# Fitting a minibinder to a HAD family phosphatase

A protein surface that mixes charged, polar and greasy groups is awkward to bind: a partner has to cover the greasy parts while replacing the hydrogen bonds that polar groups lose when water is pushed out. Here that surface belonged to a HAD family phosphatase from Nitrosopumilaceae.

Target sequence, possibly one domain of the protein: MTKIKCILFDIGGVLVDWHMSWITSEVSTRFDIKEDLIISAFDKHLPELDSGKINESNFWRKIAIETKSDSLKNTKESLWDTYFRKNAVPKTEVKKFSVDLKQNGFTIGIISNIEKVTHNIVNDWNIISHFEYQFMSYQIGLSKPDPRIYEHVIQRLPYSVDEILFIDDKPSNVESAENCGMSSIHFRNLDDLQSALNQLEVRI

Starting minibinder, 75 residues: MPPLDPEAVARFRRADRALIAAAGRFRRILRRDGSRDSPAARAARRRFLAAWRDYDRVWDQLYDEYGDHLPDLEE

In silico complex, binder last:
Amino acid sequence: MTKIKCILFDIGGVLVDWHMSWITSEVSTRFDIKEDLIISAFDKHLPELDSGKINESNFWRKIAIETKSDSLKNTKESLWDTYFRKNAVPKTEVKKFSVDLKQNGFTIGIISNIEKVTHNIVNDWNIISHFEYQFMSYQIGLSKPDPRIYEHVIQRLPYSVDEILFIDDKPSNVESAENCGMSSIHFRNLDDLQSALNQLEVRI
Amino acid sequence: MPPLDPEAVARFRRADRALIAAAGRFRRILRRDGSRDSPAARAARRRFLAAWRDYDRVWDQLYDEYGDHLPDLEE
Repeated sequence: MTKIKCILFDIGGVLVDWHMSWITSEVSTRFDIKEDLIISAFDKHLPELDSGKINESNFWRKIAIETKSDSLKNTKESLWDTYFRKNAVPKTEVKKFSVDLKQNGFTIGIISNIEKVTHNIVNDWNIISHFEYQFMSYQIGLSKPDPRIYEHVIQRLPYSVDEILFIDDKPSNVESAENCGMSSIHFRNLDDLQSALNQLEVRI
Repeated sequence: MPPLDPEAVARFRRADRALIAAAGRFRRILRRDGSRDSPAARAARRRFLAAWRDYDRVWDQLYDEYGDHLPDLEE
């Protein structure tokens, strides 16, 4: 007998096999920039992109300044579009499992740290169209693990916080959601997720 | 980028407040009735979904006008 009625999924690392090192590696190789410099610049500016404070063009301009790269500065291409499409792989088995949850009476939704370009791609790939409520960091102006994004989400759902389950592959996001009162599962793979759900008595 | 129009921000904030209120009302009715199938629960669901659609529509209009430079809507 579970209180859980609403299950919120992350996109990256859960519904899509994607890692930030893949784009930092691609940019390092293409523009001949030491990857450590790119990683440091991402640590600084990616939160601004994910919260919608800057767009992709401004993001790459800031990275080019930090890494002192004229070739990156002069690029007009959407590198997020290019390298996400090249490297990311939808997790079809996780999508299928989320459909099964919905068919068994659970409401399913999204909380994702994501920017506009990647959001368009996952829509084009039809990964998230069956999720009823979708909370995207760039639209909200807040990102995980800031507790304010979880508070924003809880206020806008017709569920008590103890009826909401959150699934994310990043431990800091999970810990912050737990501190806000949501049950949470640290996602590693589908088999582990199914085991954790059984322990919470969430049944397909 | 045009400067942020106070009326456009006000429209979004009204839609956001309406969504929060509709979610809260729906949640209270579900607790009271213990069922999603009561007439009150079905009506509350319709109002909540309408508020959600309106929120999305107003956000899309604001985003179309101001783009990626909407960072301060959570005040």

All structures and binding effects described here were computed, and none was measured. Each step was made on the working design, meaning the best one so far. Swaps always refer to the binder, as do residue numbers up to 75 unless marked as the target's; higher numbers always belong to the target.

## Step 1: I20V, A23S, R27D, E74Q

Ile20, Ala23 and Arg27 sat in helix 1, and Glu74 in the C-terminal tail. The starting design had no reliable placement on the target, so their contacts were unknown. Computed binding went down and the swaps were dropped. The variant could not be placed either, leaving no structural explanation.

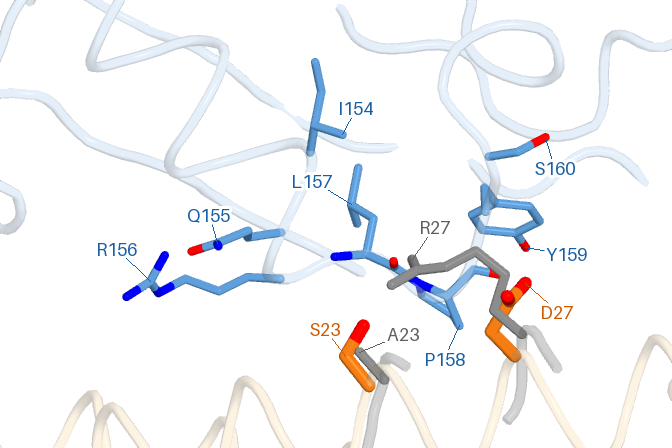
R27D and A23S beside target residues Ile154 to Ser160, with old side chains gray, new ones orange and the target's residues blue. Throughout, dashed lines are the polar contacts of just the one model drawn; only those that persist from model to model count as bonds in the text.

## Step 2: R27Y, L30I, R36Y, F48L

Two arginines became tyrosines and a hydrophobic residue changed in each helix, again with no known contacts to lose. The variant scored below the start, which stayed the working design. Its docking remained too uncertain to interpret.

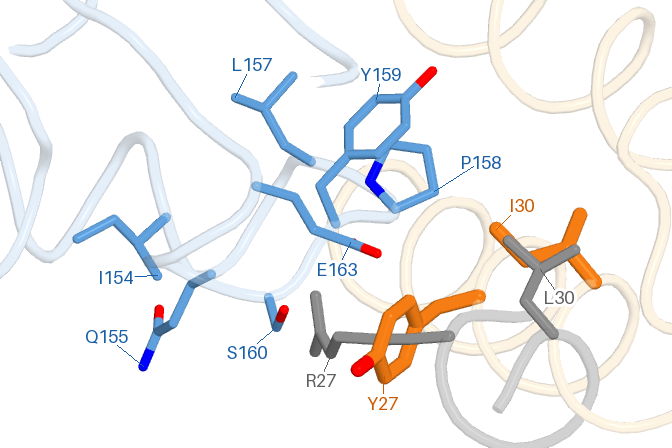
R27Y and L30I near target Leu157, Pro158 and Tyr159.

## Step 3: D56Q

Asp56 in helix 2, with no assignable partner, became a longer, neutral glutamine. Predicted affinity increased sharply, and D56Q was carried forward.

The binder now had a definite pose, although Gln56 only grazed Gln134. So light a contact hardly explains the gain. Removing the carboxylate may have mattered more, since a charge is costly to strip of water unless a partner compensates.

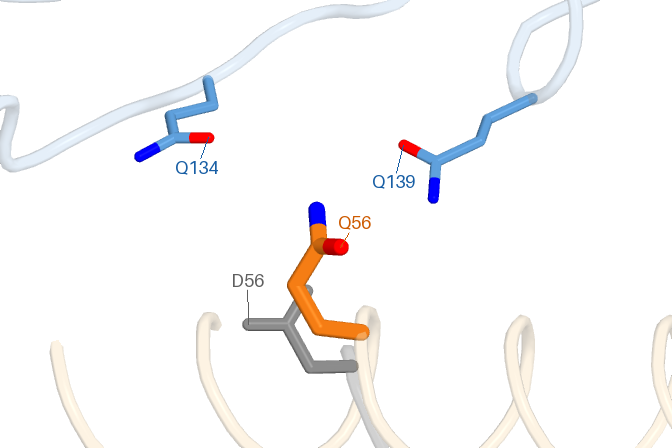
D56Q with target Gln134 and Gln139.

## Step 4: I20W, R27V, Y55L, Q56T

Ile20 had rested on Arg156, while Arg27 hydrogen-bonded to the Leu157 backbone and lay against Pro158 and Tyr159. Tyr55 and Gln56 brushed His152 and Gln134, respectively. The modelled interface deteriorated severely, and the set was discarded.

No dependable pose survived. Valine cannot reproduce arginine's hydrogen bond and tryptophan may have crowded Arg156, but no swap can be blamed individually.

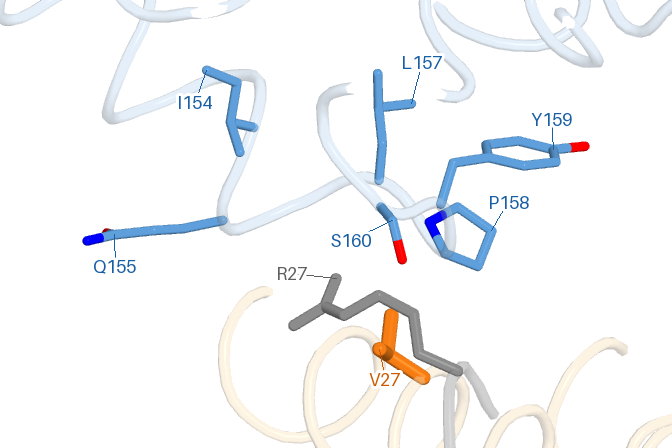
R27V facing target Leu157, Pro158 and Tyr159.

## Step 5: F26Y

Phe26 in helix 1 lay against Pro158. Adding a hydroxyl left computed binding essentially unchanged, and the swap was not kept. Tyr26 made the same contact, suggesting that the ring was what mattered against proline.

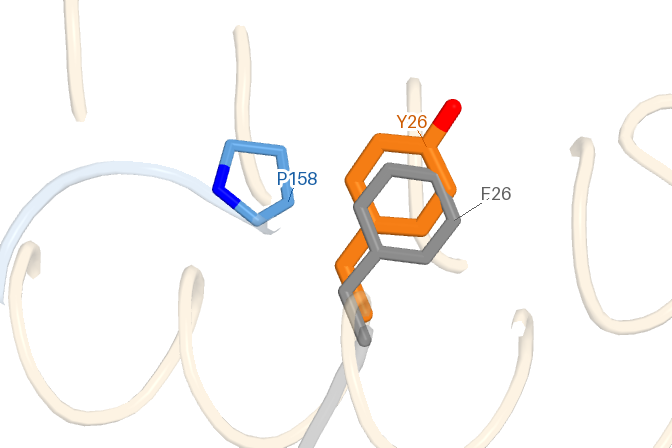
F26Y next to target Pro158.

## Step 6: F26Y, E74F

The same swap beside Pro158 was paired with a change at Glu74, which had no lasting contact. This variant scored far above the working design and replaced it.

Tyr26 stayed on Pro158, while Phe74 settled against Ile140, His152 and Arg156. Because F26Y alone was neutral, the gain points to E74F. The ring probably anchored a loose tail, since it can pack against both aliphatic carbon and the flat faces of histidine and arginine.

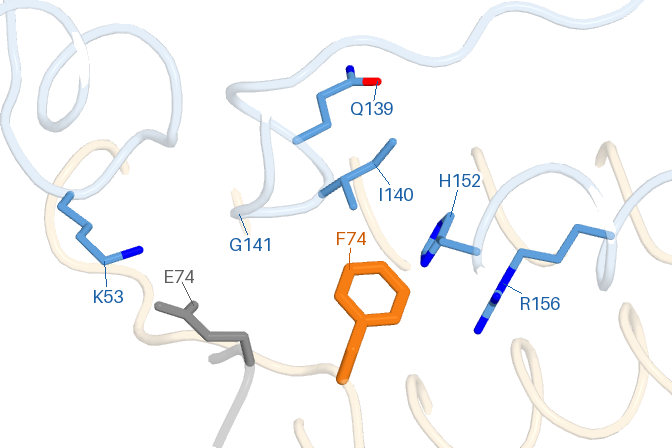
E74F among target residues including Ile140, His152 and Arg156.

## Step 7: W59H

Trp59 in helix 2 had leaned on Gln139. With histidine there, predicted affinity decreased steeply, so tryptophan stayed.

His59 touched Tyr138 and Gln139 and hydrogen-bonded to the Gln139 backbone, so the contacts do not explain the loss. Perhaps the larger ring buried more surface in this particular pose.

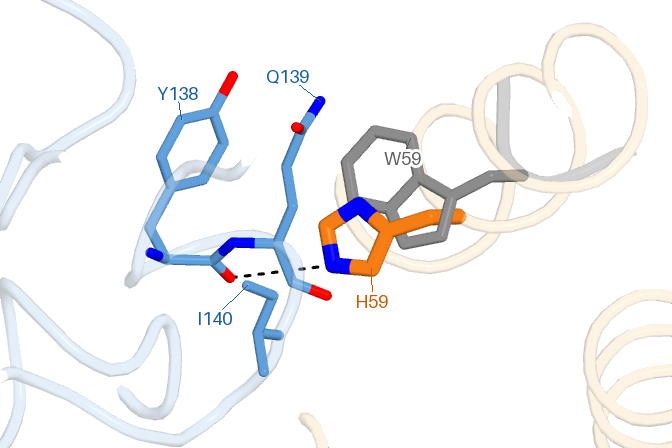
W59H alongside target Tyr138, Gln139 and Ile140.

## Step 8: R31W, R45V, Y63F, F74V

Arg31 had skimmed Ser160, Arg45 had skimmed Glu132, Tyr63 lay on Lys116, and Phe74 covered Ile140, His152 and Arg156. Computed binding went down a long way, and nothing was kept.

Trp31 and Val45 found no stable partners, Phe63 moved to Tyr138, and Ala23 lost Leu157. Val74 reached Ile140 and Leu142 but missed His152 and Arg156, so the smaller tail anchor plausibly contributed.

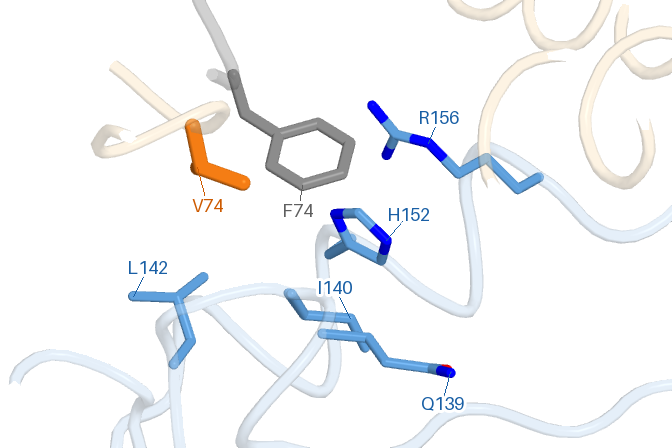
F74V with target Ile140, Leu142, His152 and Arg156.

## Step 9: L19I, R31G, Q56D, F74M

Leu19 had touched Arg156, Arg31 lightly met Ser160, Gln56 had no persistent contact, and Phe74 held its patch around Ile140. The result scored far below the working design and was dropped.

Ile19 kept Arg156, but Gly31, Asp56 and Met74 engaged nothing steadily, and Arg27 lost its bond to Leu157. New contacts from Arg36 to Gly105 and from Pro71 to target Gly52 did not compensate. Given steps 3 and 6, the restored charge and missing ring were the likeliest causes.

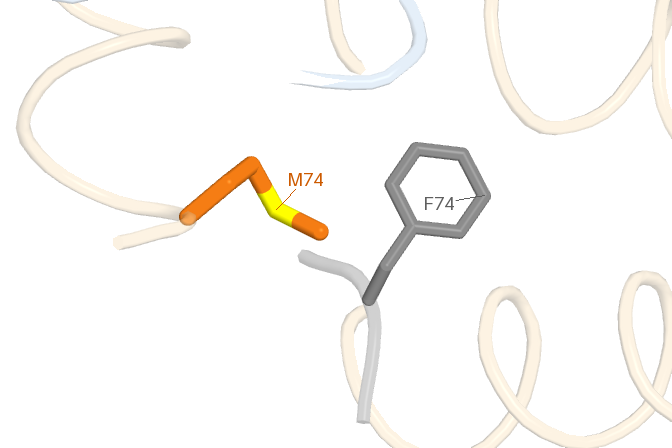
F74M with the old binder laid onto the new pose and no target residue near enough to draw.

## Step 10: A23T, R27K, L49Y, F74L

Ala23 had sat on Arg156 and Leu157, Arg27 on the Leu157 to Tyr159 loop, Leu49 on Tyr133, and Phe74 on its usual patch. A large decrease in predicted affinity ruled the set out.

Thr23 kept alanine's contacts, Lys27 bonded to the backbones of Ile154, Leu157 and Tyr159, and Tyr49 bonded to Glu132. Leu74 touched only Ile140 and Gly141. The extra hydrogen bonds, which compete with water, may have been worth less than the lost aromatic packing.

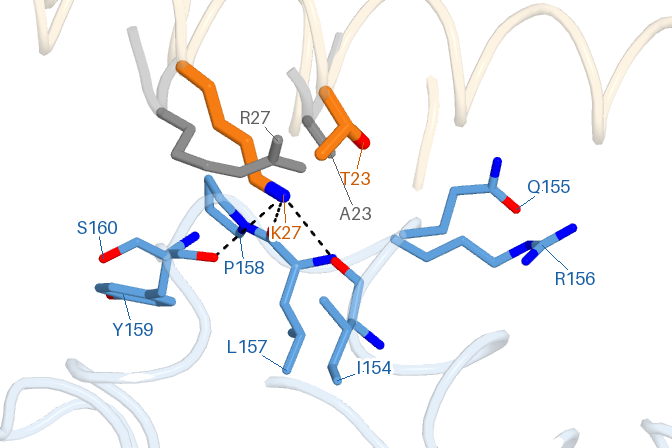
R27K and A23T along target residues Ile154 to Ser160.

## Step 11: I20V, F74L

Both old residues had contacted Arg156, with Phe74 also covering Ile140 and His152. The modelled interface deteriorated, and the working design stood.

Val20 still met Arg156, but Leu74 had no stable contact and Leu49 lost Tyr133. Leucine again looked a poor substitute for the ring, though it was never tested alone.

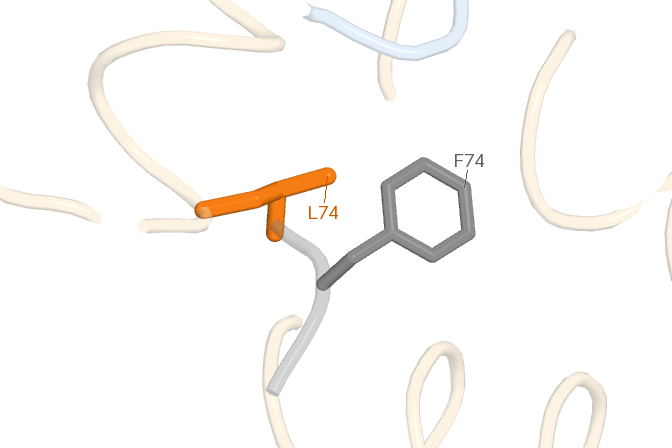
F74L with the old binder superimposed on the new pose, where no target residue is close enough to show.

## Step 12: R36K, W52F

Arg36, in the loop between the helices, had hydrogen-bonded to Thr107 and Tyr159. Trp52 in helix 2 lay on Tyr133 and Phe135. Computed binding went down heavily, and both swaps were rejected.

Lys36 merely brushed Gly105, while Phe52 kept tryptophan's partners and added Gln134. Gln56, Trp59 and Asp60 gained hydrogen bonds, and Asp68 lost target Asn55. Losing arginine's forked donor group or tryptophan's bulk could have outweighed the gains.

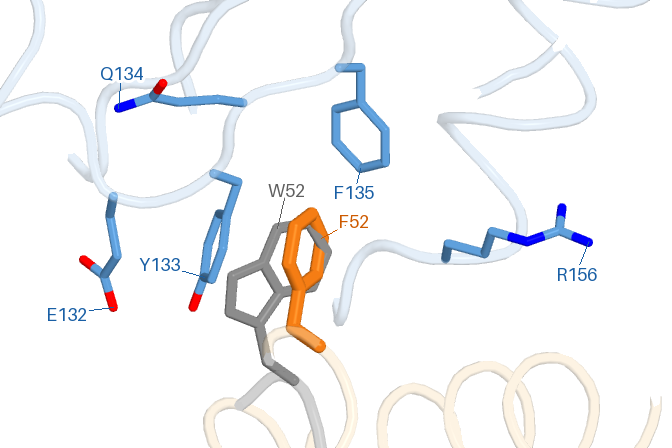
W52F against target Tyr133, Gln134 and Phe135.

## Step 13: L19I, A23L, R36N, D72F

Leu19 had touched Arg156, Ala23 met Arg156 and Leu157, Arg36 bonded to Thr107 and Tyr159, and Asp72 just reached Ile140. The variant scored below the working design and was set aside.

Ile19 kept its contact, Leu23 extended to Pro158, Phe72 found target Lys53, and Asn36 held nothing. The pose shifted, with Arg27 leaving Pro158 and Tyr159 and Phe74 leaving His152. Bulk at position 23 may have nudged helix 1 aside.

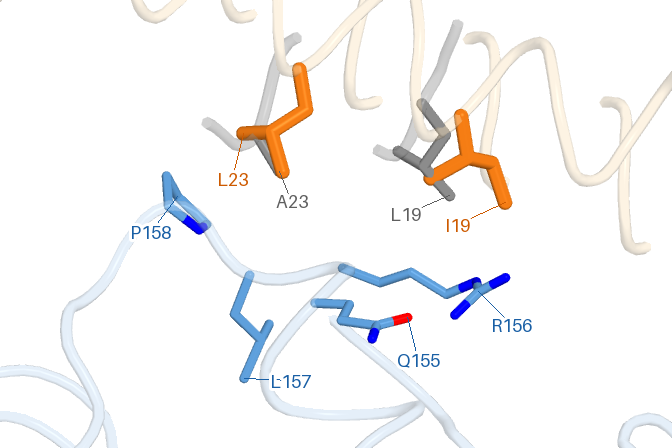
A23L and L19I near target Arg156, Leu157 and Pro158.

## Step 14: L19E, F74S

Leu19 and Phe74, both hydrophobic neighbours of Arg156, became polar. Predicted affinity decreased greatly, and neither swap was retained.

The binder could no longer be placed reliably. Glutamate can pair with arginine in principle, but removing nonpolar surface at both positions probably cost too much.

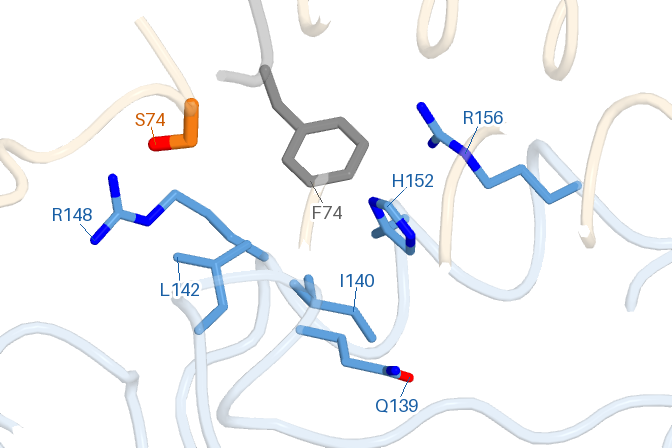
F74S with target Ile140, His152 and Arg156.

## Step 15: R45K, F48N, W52Q, W59H

These swaps ran along helix 2. Arg45 had grazed Glu132, Phe48 lay on Tyr133 and Pro158, Trp52 on Tyr133 and Phe135, and Trp59 on Gln139. The modelled interface improved, and all four entered the working design.

In a shifted pose, Lys45 formed a salt bridge with Glu132 and Asn48 hydrogen-bonded to Tyr133. Gln52 and His59 bonded to the backbones of Gln134 and Tyr138, respectively. Leu30 gained Pro158 and Arg36 gained Gly105, while losses included Phe74's contact with His152.

The smaller polar residues may together have let the helix align with the target's strand. W59H had been very costly alone, so its effect may depend on its neighbours, or the other swaps may have outweighed it.

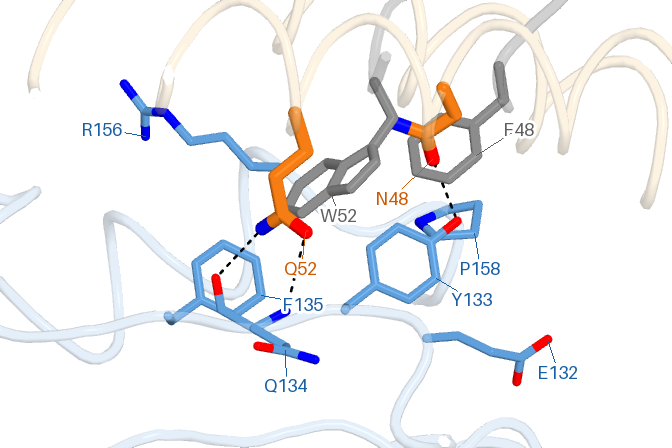
W52Q and F48N beside target Glu132, Tyr133, Gln134 and Phe135.

## Step 16: D16E, L19I, L49I, Y55W

Asp16 had formed a salt bridge with Arg156, which Leu19 also touched. Leu49 lay on Glu132 and Tyr133, and Tyr55 bonded to the Gln139 backbone. Computed binding went down, so the swaps were not adopted.

Both Arg156 contacts persisted, but Ile49 lost Glu132. Trp55 traded the hydrogen bond for packing on Gln139, Ile140 and His152, and Gly67 lost its backbone bond to target Asn55. Added bulk apparently did not repay those losses.

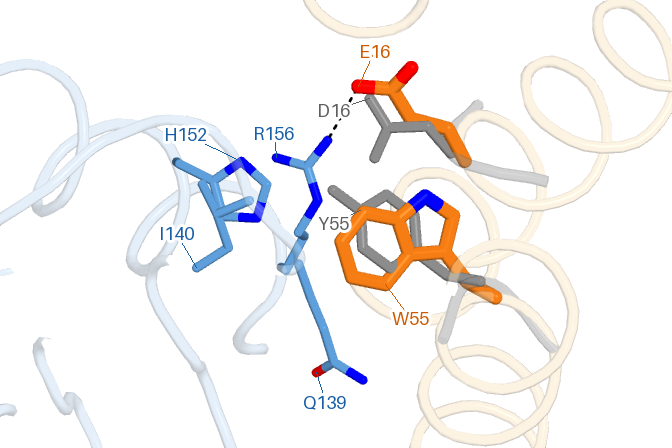
Y55W and D16E with target Gln139, Ile140, His152 and Arg156.

## Step 17: Y26R, R36P, Q52N, Y55L

Tyr26 had rested on Pro158, while Arg36, Gln52 and Tyr55 bonded to the backbones of Gly105, Gln134 and Gln139, respectively. This set scored below the working design and was dropped.

Arg26 kept Pro158 and bonded to Tyr133, and Asn52 preserved its backbone bond. Pro36 and Leu55 lost touch with the target, and Gln56 and Gly67 each lost a backbone bond. A thinner hydrogen-bond network is a reasonable explanation.

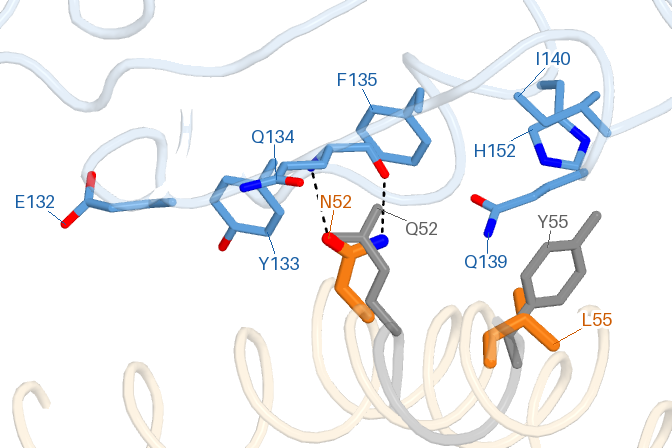
Q52N and Y55L near target Tyr133, Gln134 and Gln139.

## The resulting design

The best design came from step 15 and carried F26Y, R45K, F48N, W52Q, D56Q, W59H and E74F. It scored far above the start, with a confidently predicted interface.

Final sequence: MPPLDPEAVARFRRADRALIAAAGRYRRILRRDGSRDSPAARAAKRRNLAAQRDYQRVHDQLYDEYGDHLPDLFE

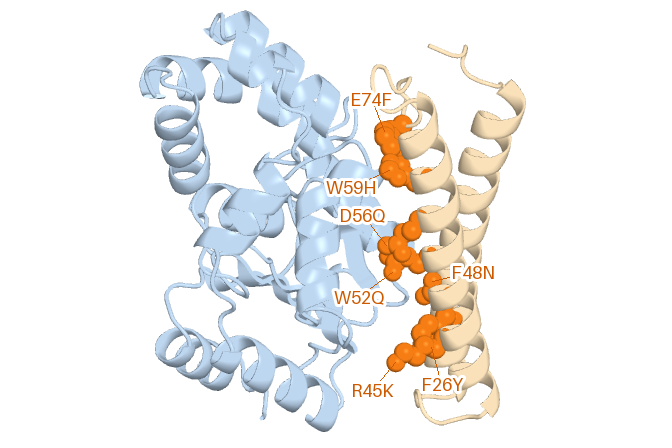
The final complex, with the target pale blue, the binder pale orange and side chains that differ from the start as orange spheres.

## What this target wants from a binder

The predictions most clearly favored neutral glutamine over aspartate at binder position 56, and phenylalanine at 74 beside target Ile140. Every variant that replaced Phe74 scored lower, although each carried other swaps too.

Helix 1 covered target Gln155 to Pro158. The favored arrangement had Asp16 pairing with Arg156, nonpolar residues at 19, 20 and 30, a small alanine at 23, and phenylalanine or tyrosine at 26. Arginines at 27 and in the loop at 36 reached the target's backbone.

On helix 2, the predictions favored hydrogen-bonding and charged partners for target Glu132 to Gln139: Lys45, Asn48, Gln52 and His59 as a set, supported by Tyr55, Gln56 and Asp60. Leu49 supplied packing, and farther along Tyr63 and Asp64 engaged target Lys116.

The predictions argued against an aspartate at 56, an aliphatic or polar residue at 74, histidine at 59 on its own, and combinations that removed Arg27, Arg36 or Tyr55. They also gave no reason to chase hydrogen bonds at the expense of an existing anchor, since several variants gained bonds while computed binding went down.